Client: My target is the TfoX N-terminal domain-containing protein from Paracoccus, and my binder is an antibody Fv.

Target sequence: MVRDPGLEQAIRDDLGDVPALSEKPMFGGLCFLSHGNMICAARQGGAMYRVGKPRYHDALALPGAAPMIHGGREKPGYVWLPDPQLSDDATRARLTGWALECVAALPPKE

Starting design: VH: QVQLVQSGAEVKKPGSSVKVSCKASGGTSNIATFHWVRQAPGQGLEWIGRIFPLMDYTNYNQKFKGRATITADKSTSTAYMELSSLRSEDTAVYYCARRTGLLRRILDYWGQGTLVTVSS VL: QIQLTQSPSSLSASVGDRVTITCSASSSVRRVYWYQQKPGKAPKAWIYYASNLMSGVPSRFSGSGSGTDYTLTISSLQPEDFATYYCQQILSSPYTFGGGTKVEIK

How does the binder sit?

Consultant: The structures and binding effects discussed here are all inferred by computation, not measured. Numbering is sequential along each chain; binder residues carry VH or VL, and all others are the target's.

The antibody covers a helical surface and an adjoining loop, where target D17 forms salt bridges with VH R50, VH R99 and VH R105. CDR-H2 lays hydrophobic side chains over target V18, P19, L100 and A104, while CDR-H3 leucines lie around target A93. VL R31 pairs with target D13.

Client: What do VH N30Y, VH F52R and VH R99E do together?

Consultant: That design ranks far lower than the start. Originally, VH N30 hydrogen-bonds to target E101, VH F52 rests against D17 and L100, and VH R99 pairs with D17. Afterwards, the antibody cannot be placed reliably. Glutamate facing aspartate suggests repulsion, but no swap is isolated.

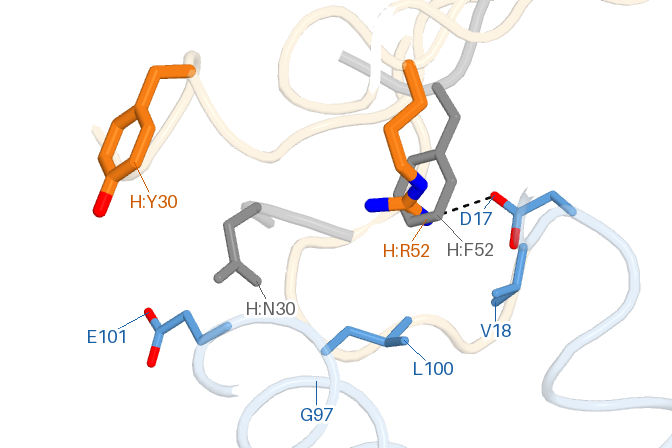
VH F52R and VH N30Y near target D17, L100 and E101, with old side chains gray, new ones orange and target residues blue. Each close-up shows one of several predicted models, with close polar atoms joined by dashes; only those that persist from model to model count as bonds in the text.

Client: And VH F52A with VL R30T and VL R31Q?

Consultant: Predicted affinity falls sharply, leaving no dependable pose. The swaps remove the ring beside target D17 and L100, plus the CDR-L1 arginines touching Q9 and D13. Lost packing, lost charge attraction or both could be responsible.

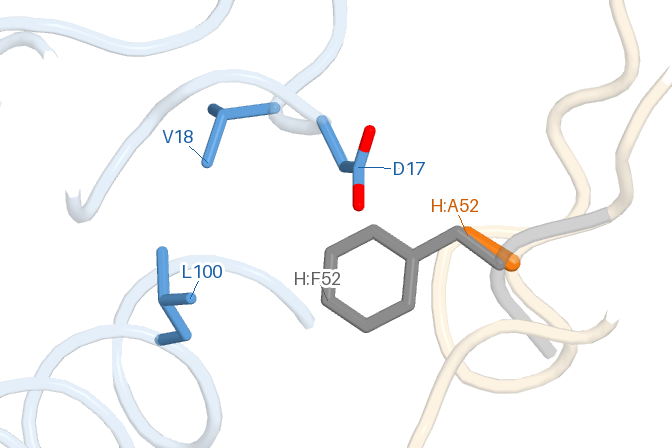
VH F52A, laid onto the earlier pose, beside target D17, V18 and L100.

Client: What about VH L102R alone?

Consultant: It scores far below the start. This CDR-H3 leucine nestles against target D14, A93 and T96; with arginine, the docking is uncertain. The bulky guanidinium group may fit poorly against these helices.

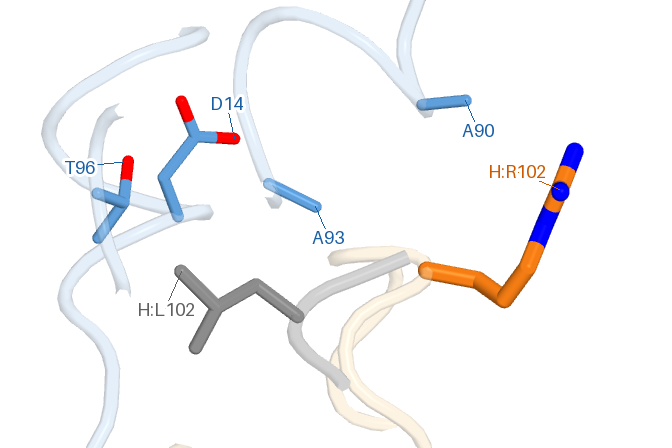
VH L102R near target D14, A93 and T96.

Client: How does VH Y57F fare?

Consultant: It ranks about level, so the start remains the current lead. Either ring at this CDR-H2 position covers target V18 and P19, suggesting that the tyrosine hydroxyl adds little.

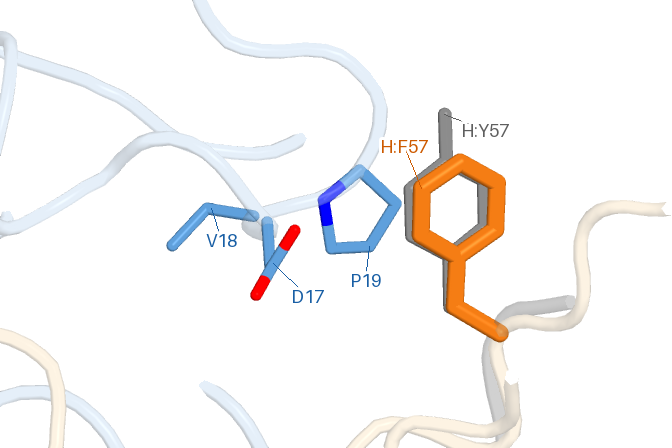
VH Y57F beside target D17, V18 and P19.

Client: What happens with VH T33K?

Consultant: The predicted effect is strongly negative. The CDR-H1 threonine touches target D17, while the lysine design has no trustworthy placement. Despite its complementary charge, lysine may crowd a site already surrounded by arginines.

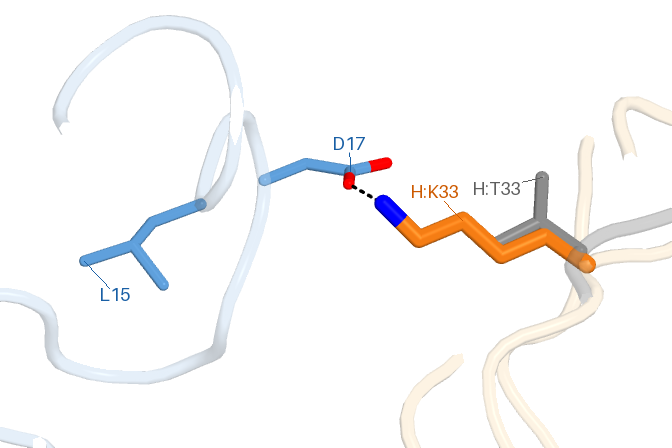
VH T33K near target L15 and D17.

Client: Suppose we combine VL R30Y, VL Y49V and VL Y95R?

Consultant: The design ranks lower. VL Y30 still meets target Q9, and VL V49 loses a glancing CDR-L2 contact with D13. In CDR-L3, VL R95 replaces a faint touch on G16 and D17 with a salt bridge to D17, but VH R105 loses its own. The arginines may be competing, though any of the swaps could contribute.

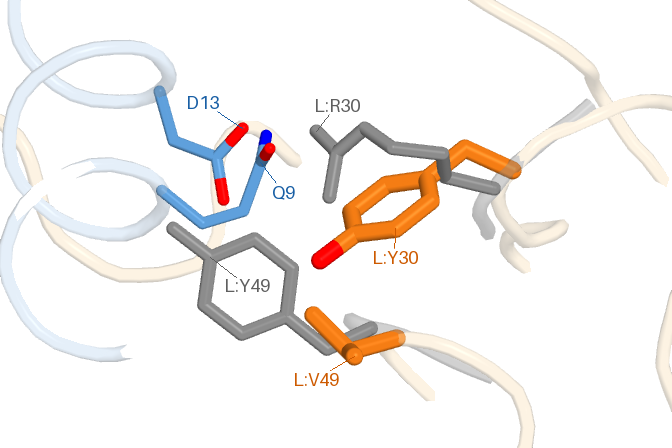
VL R30Y and VL Y49V near target Q9 and D13.

Client: What does VH Y57S do?

Consultant: Predicted affinity rises, and this becomes the current lead. Serine keeps the contact with target P19 and gives up V18. That alone doesn't explain the gain; since tyrosine and phenylalanine behave alike, removing the ring may let the loop settle more comfortably.

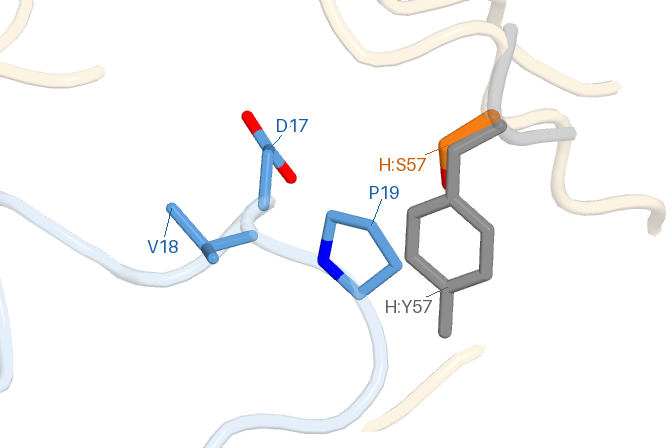
VH Y57S beside target D17, V18 and P19.

Client: And VH L102R on this new background?

Consultant: It scores below the current lead. Leucine here touches target T96, whereas arginine finds no lasting partner. VH M55 gains contact with V18, evidently without making up the difference.

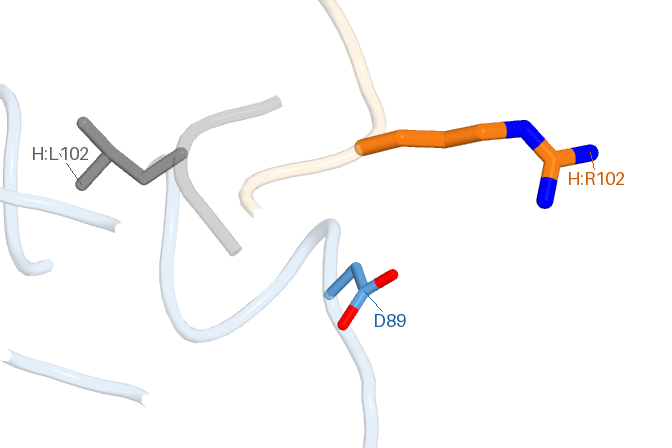
VH L102R near target D89, with the old binder laid onto the new pose.

Client: How about VH L54N, VH L103Y and VL R31N?

Consultant: That design ranks far lower, and its pose is unresolved. In the current lead, VH L54 lies against target L100 and E101, VH L103 sits among D14, D89, R92 and A93, and VL R31 pairs with D13. Polarity, bulk and charge all change together, so the cause is unclear.

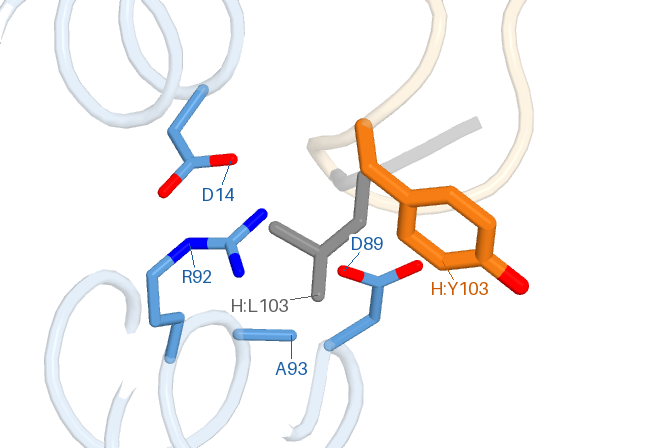
VH L103Y near target D14, D89, R92 and A93.

Client: What does VL R31G do by itself?

Consultant: Predicted affinity is essentially unchanged, and the current lead stays. Glycine abandons the salt bridge to target D13, so that pairing appears dispensable. Salt bridges can contribute little when water satisfies the charges nearly as well.

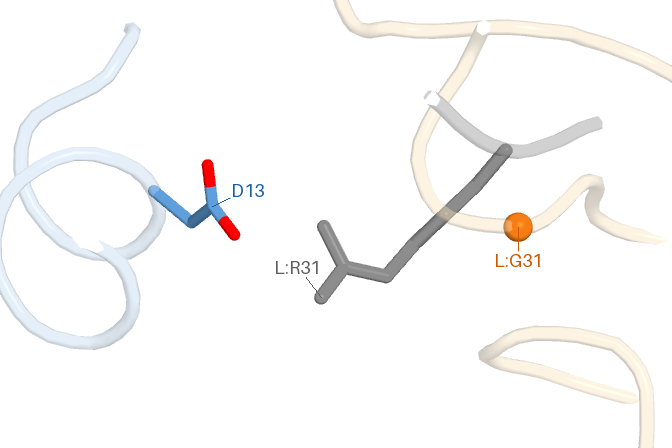
VL R31G beside target D13.

Client: And VH L54E?

Consultant: Predicted affinity falls steeply. The CDR-H2 leucine leans on target L100 and E101, but glutamate yields no convincing arrangement. A negative charge probably suits neither the hydrophobic neighbor nor the acidic one.

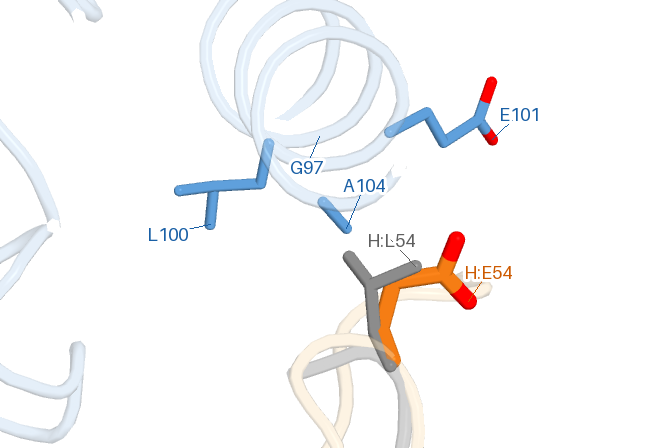
VH L54E near target G97, L100, E101 and A104.

Client: What comes of VH L103F?

Consultant: It scores about even and isn't kept. Leucine reaches target D14, D89, R92 and A93, while phenylalanine retains only D89. VH R105 also trades its D17 salt bridge for a hydrogen bond to the D13 backbone. The extra bulk seems to rearrange CDR-H3 contacts without net benefit.

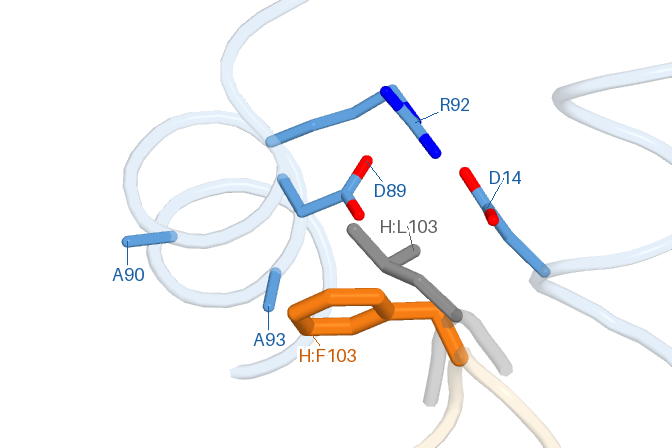
VH L103F near target D14, D89, R92 and A93.

Client: How does VH L102K compare?

Consultant: The predicted effect is neutral, so leucine stays. Lysine lets go of target T96 and VH L103 loses D89, while VH I31 gains A93. Since lysine is tolerated, positive charge alone cannot explain arginine's results here.

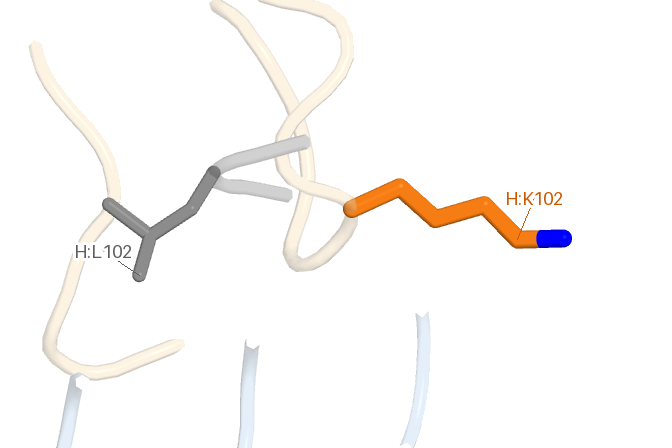
VH L102K, with the old binder laid onto the new pose and no target residue close enough to draw.

Client: What about VH L54F?

Consultant: It ranks far below the current lead. Phenylalanine still meets target L100 and E101, but VH N30 loses its hydrogen bond to E101. Taken with the glutamate result, this suggests that the site needs leucine's shape as well as its hydrophobicity.

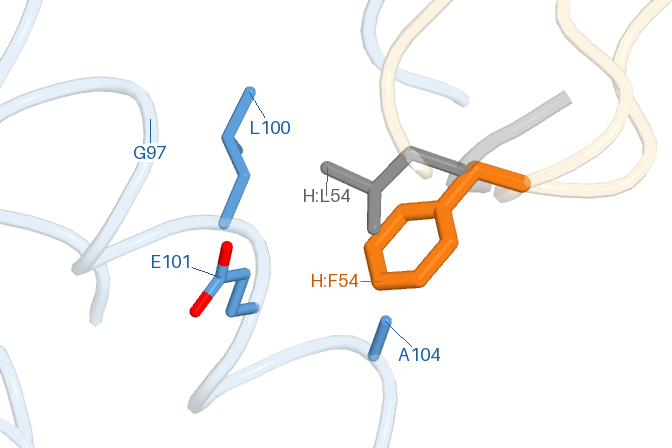
VH L54F near target G97, L100, E101 and A104.

Client: And VH N30K?

Consultant: The ranking hardly moves, and the swap is left behind. The CDR-H1 hydrogen bond to target E101 fades to a grazing contact, while VH M55 picks up V18. Losing that bond is therefore unlikely to explain the whole VH L54F penalty.

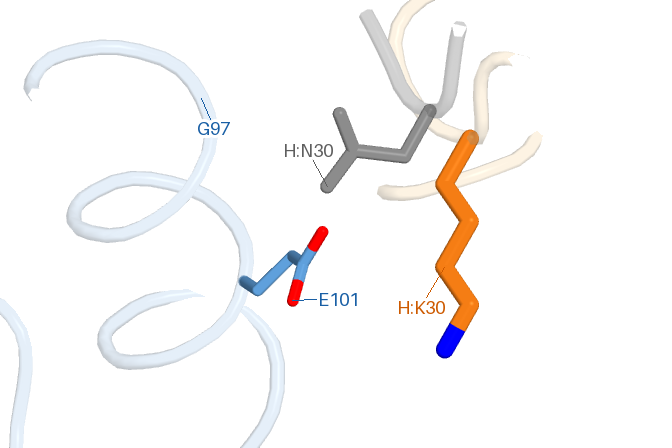
VH N30K beside target G97 and E101.

Client: What happens with VH M55F?

Consultant: The predicted effect is positive, making this the current lead. Phenylalanine keeps methionine's contacts with target P19, L100 and A104 and adds V103, although VH F52 loses touch with L100. A broad, rigid ring plausibly fills the hydrophobic patch between loop and helix more fully.

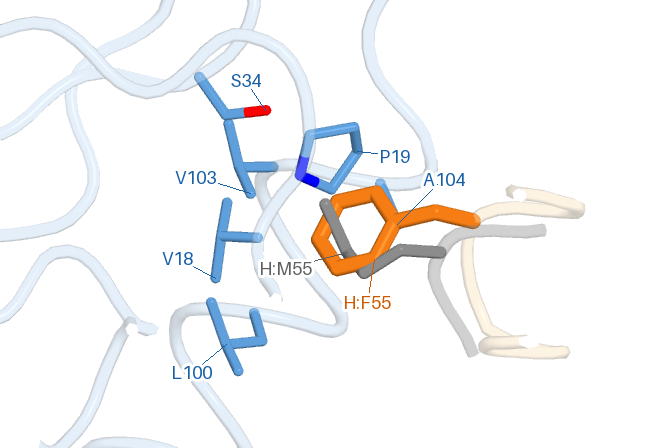
VH M55F near target P19, L100, V103 and A104.

Client: How does VH L102N fare from there?

Consultant: It scores on a par with the current lead and isn't adopted. Asparagine gives up leucine's contacts with target A93 and T96, and VH L54 loses E101. A new salt bridge from VH R104 to D89 may compensate.

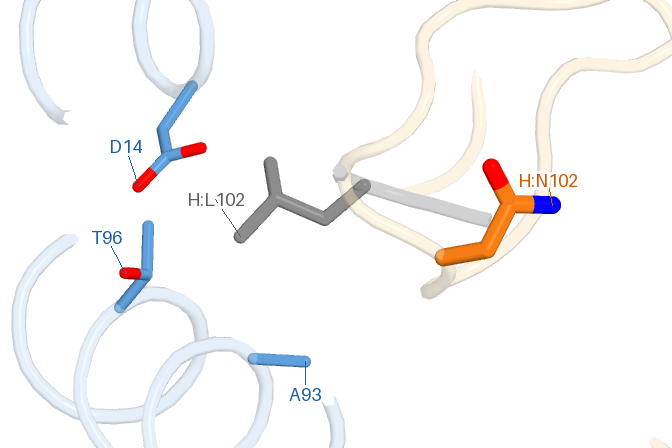
VH L102N near target D14, A93 and T96.

Client: What do VH I31V, VH L103V and VL R31K do together?

Consultant: The design ranks higher and becomes the current lead. VH V31 touches target G97 as isoleucine does, and VH V103 keeps D89 and A93 while releasing D14 and R92. VL K31 loses the D13 salt bridge, but VL R30 now reaches D13, and VH R105 hydrogen-bonds to its backbone. Smaller side chains may let their neighbors settle closer, though no single swap can take the credit.

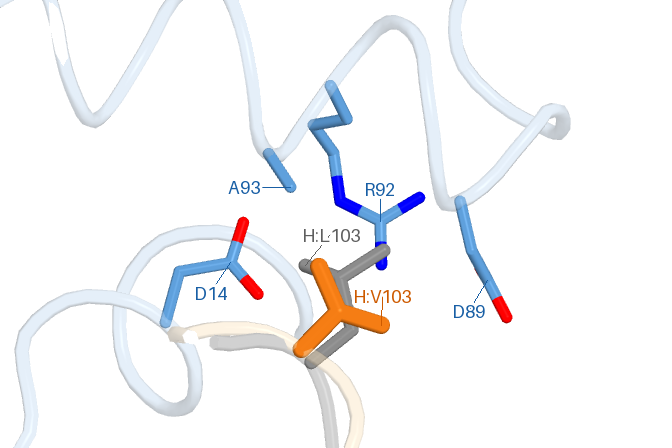
VH L103V near target D14, D89, R92 and A93.

Client: Which design is best overall?

Consultant: The one carrying VH I31V, VH M55F, VH Y57S, VH L103V and VL R31K. It ranks far higher than the start, and its interface is predicted with confidence.

Final design: VH: QVQLVQSGAEVKKPGSSVKVSCKASGGTSNVATFHWVRQAPGQGLEWIGRIFPLFDSTNYNQKFKGRATITADKSTSTAYMELSSLRSEDTAVYYCARRTGLVRRILDYWGQGTLVTVSS VL: QIQLTQSPSSLSASVGDRVTITCSASSSVRKVYWYQQKPGKAPKAWIYYASNLMSGVPSRFSGSGSGTDYTLTISSLQPEDFATYYCQQILSSPYTFGGGTKVEIK

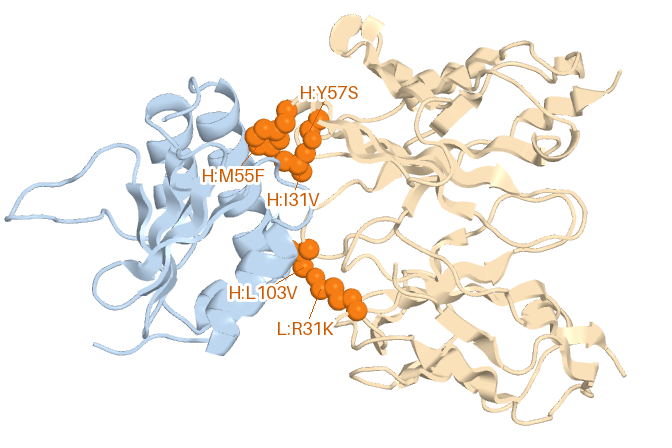
The whole final complex, with the target pale blue, the binder pale orange and side chains that differ from the start as orange spheres.

Client: So what does this target want from a binder?

Consultant: The predictions favor a charged cluster beside a closely fitted hydrophobic patch. Target D17 takes salt bridges from VH R50, VH R99 and VH R105, a hydrogen bond from VL Y95, and cover from VH F52. The surface around target P19, L100, V103 and A104 favors leucine at VH 54, phenylalanine at VH 55 and a small serine at VH 57.

Valines fit at VH 31 and VH 103, though the evidence comes from a combined design. VH 30 and VL 31 appear more forgiving, and VH 102 tolerates lysine or asparagine without gain.

The predictions argue against glutamate or phenylalanine at VH 54, lysine at VH 33 and arginine at VH 102. Less directly, they discourage dismantling the cluster around target D17 or crowding it with another arginine.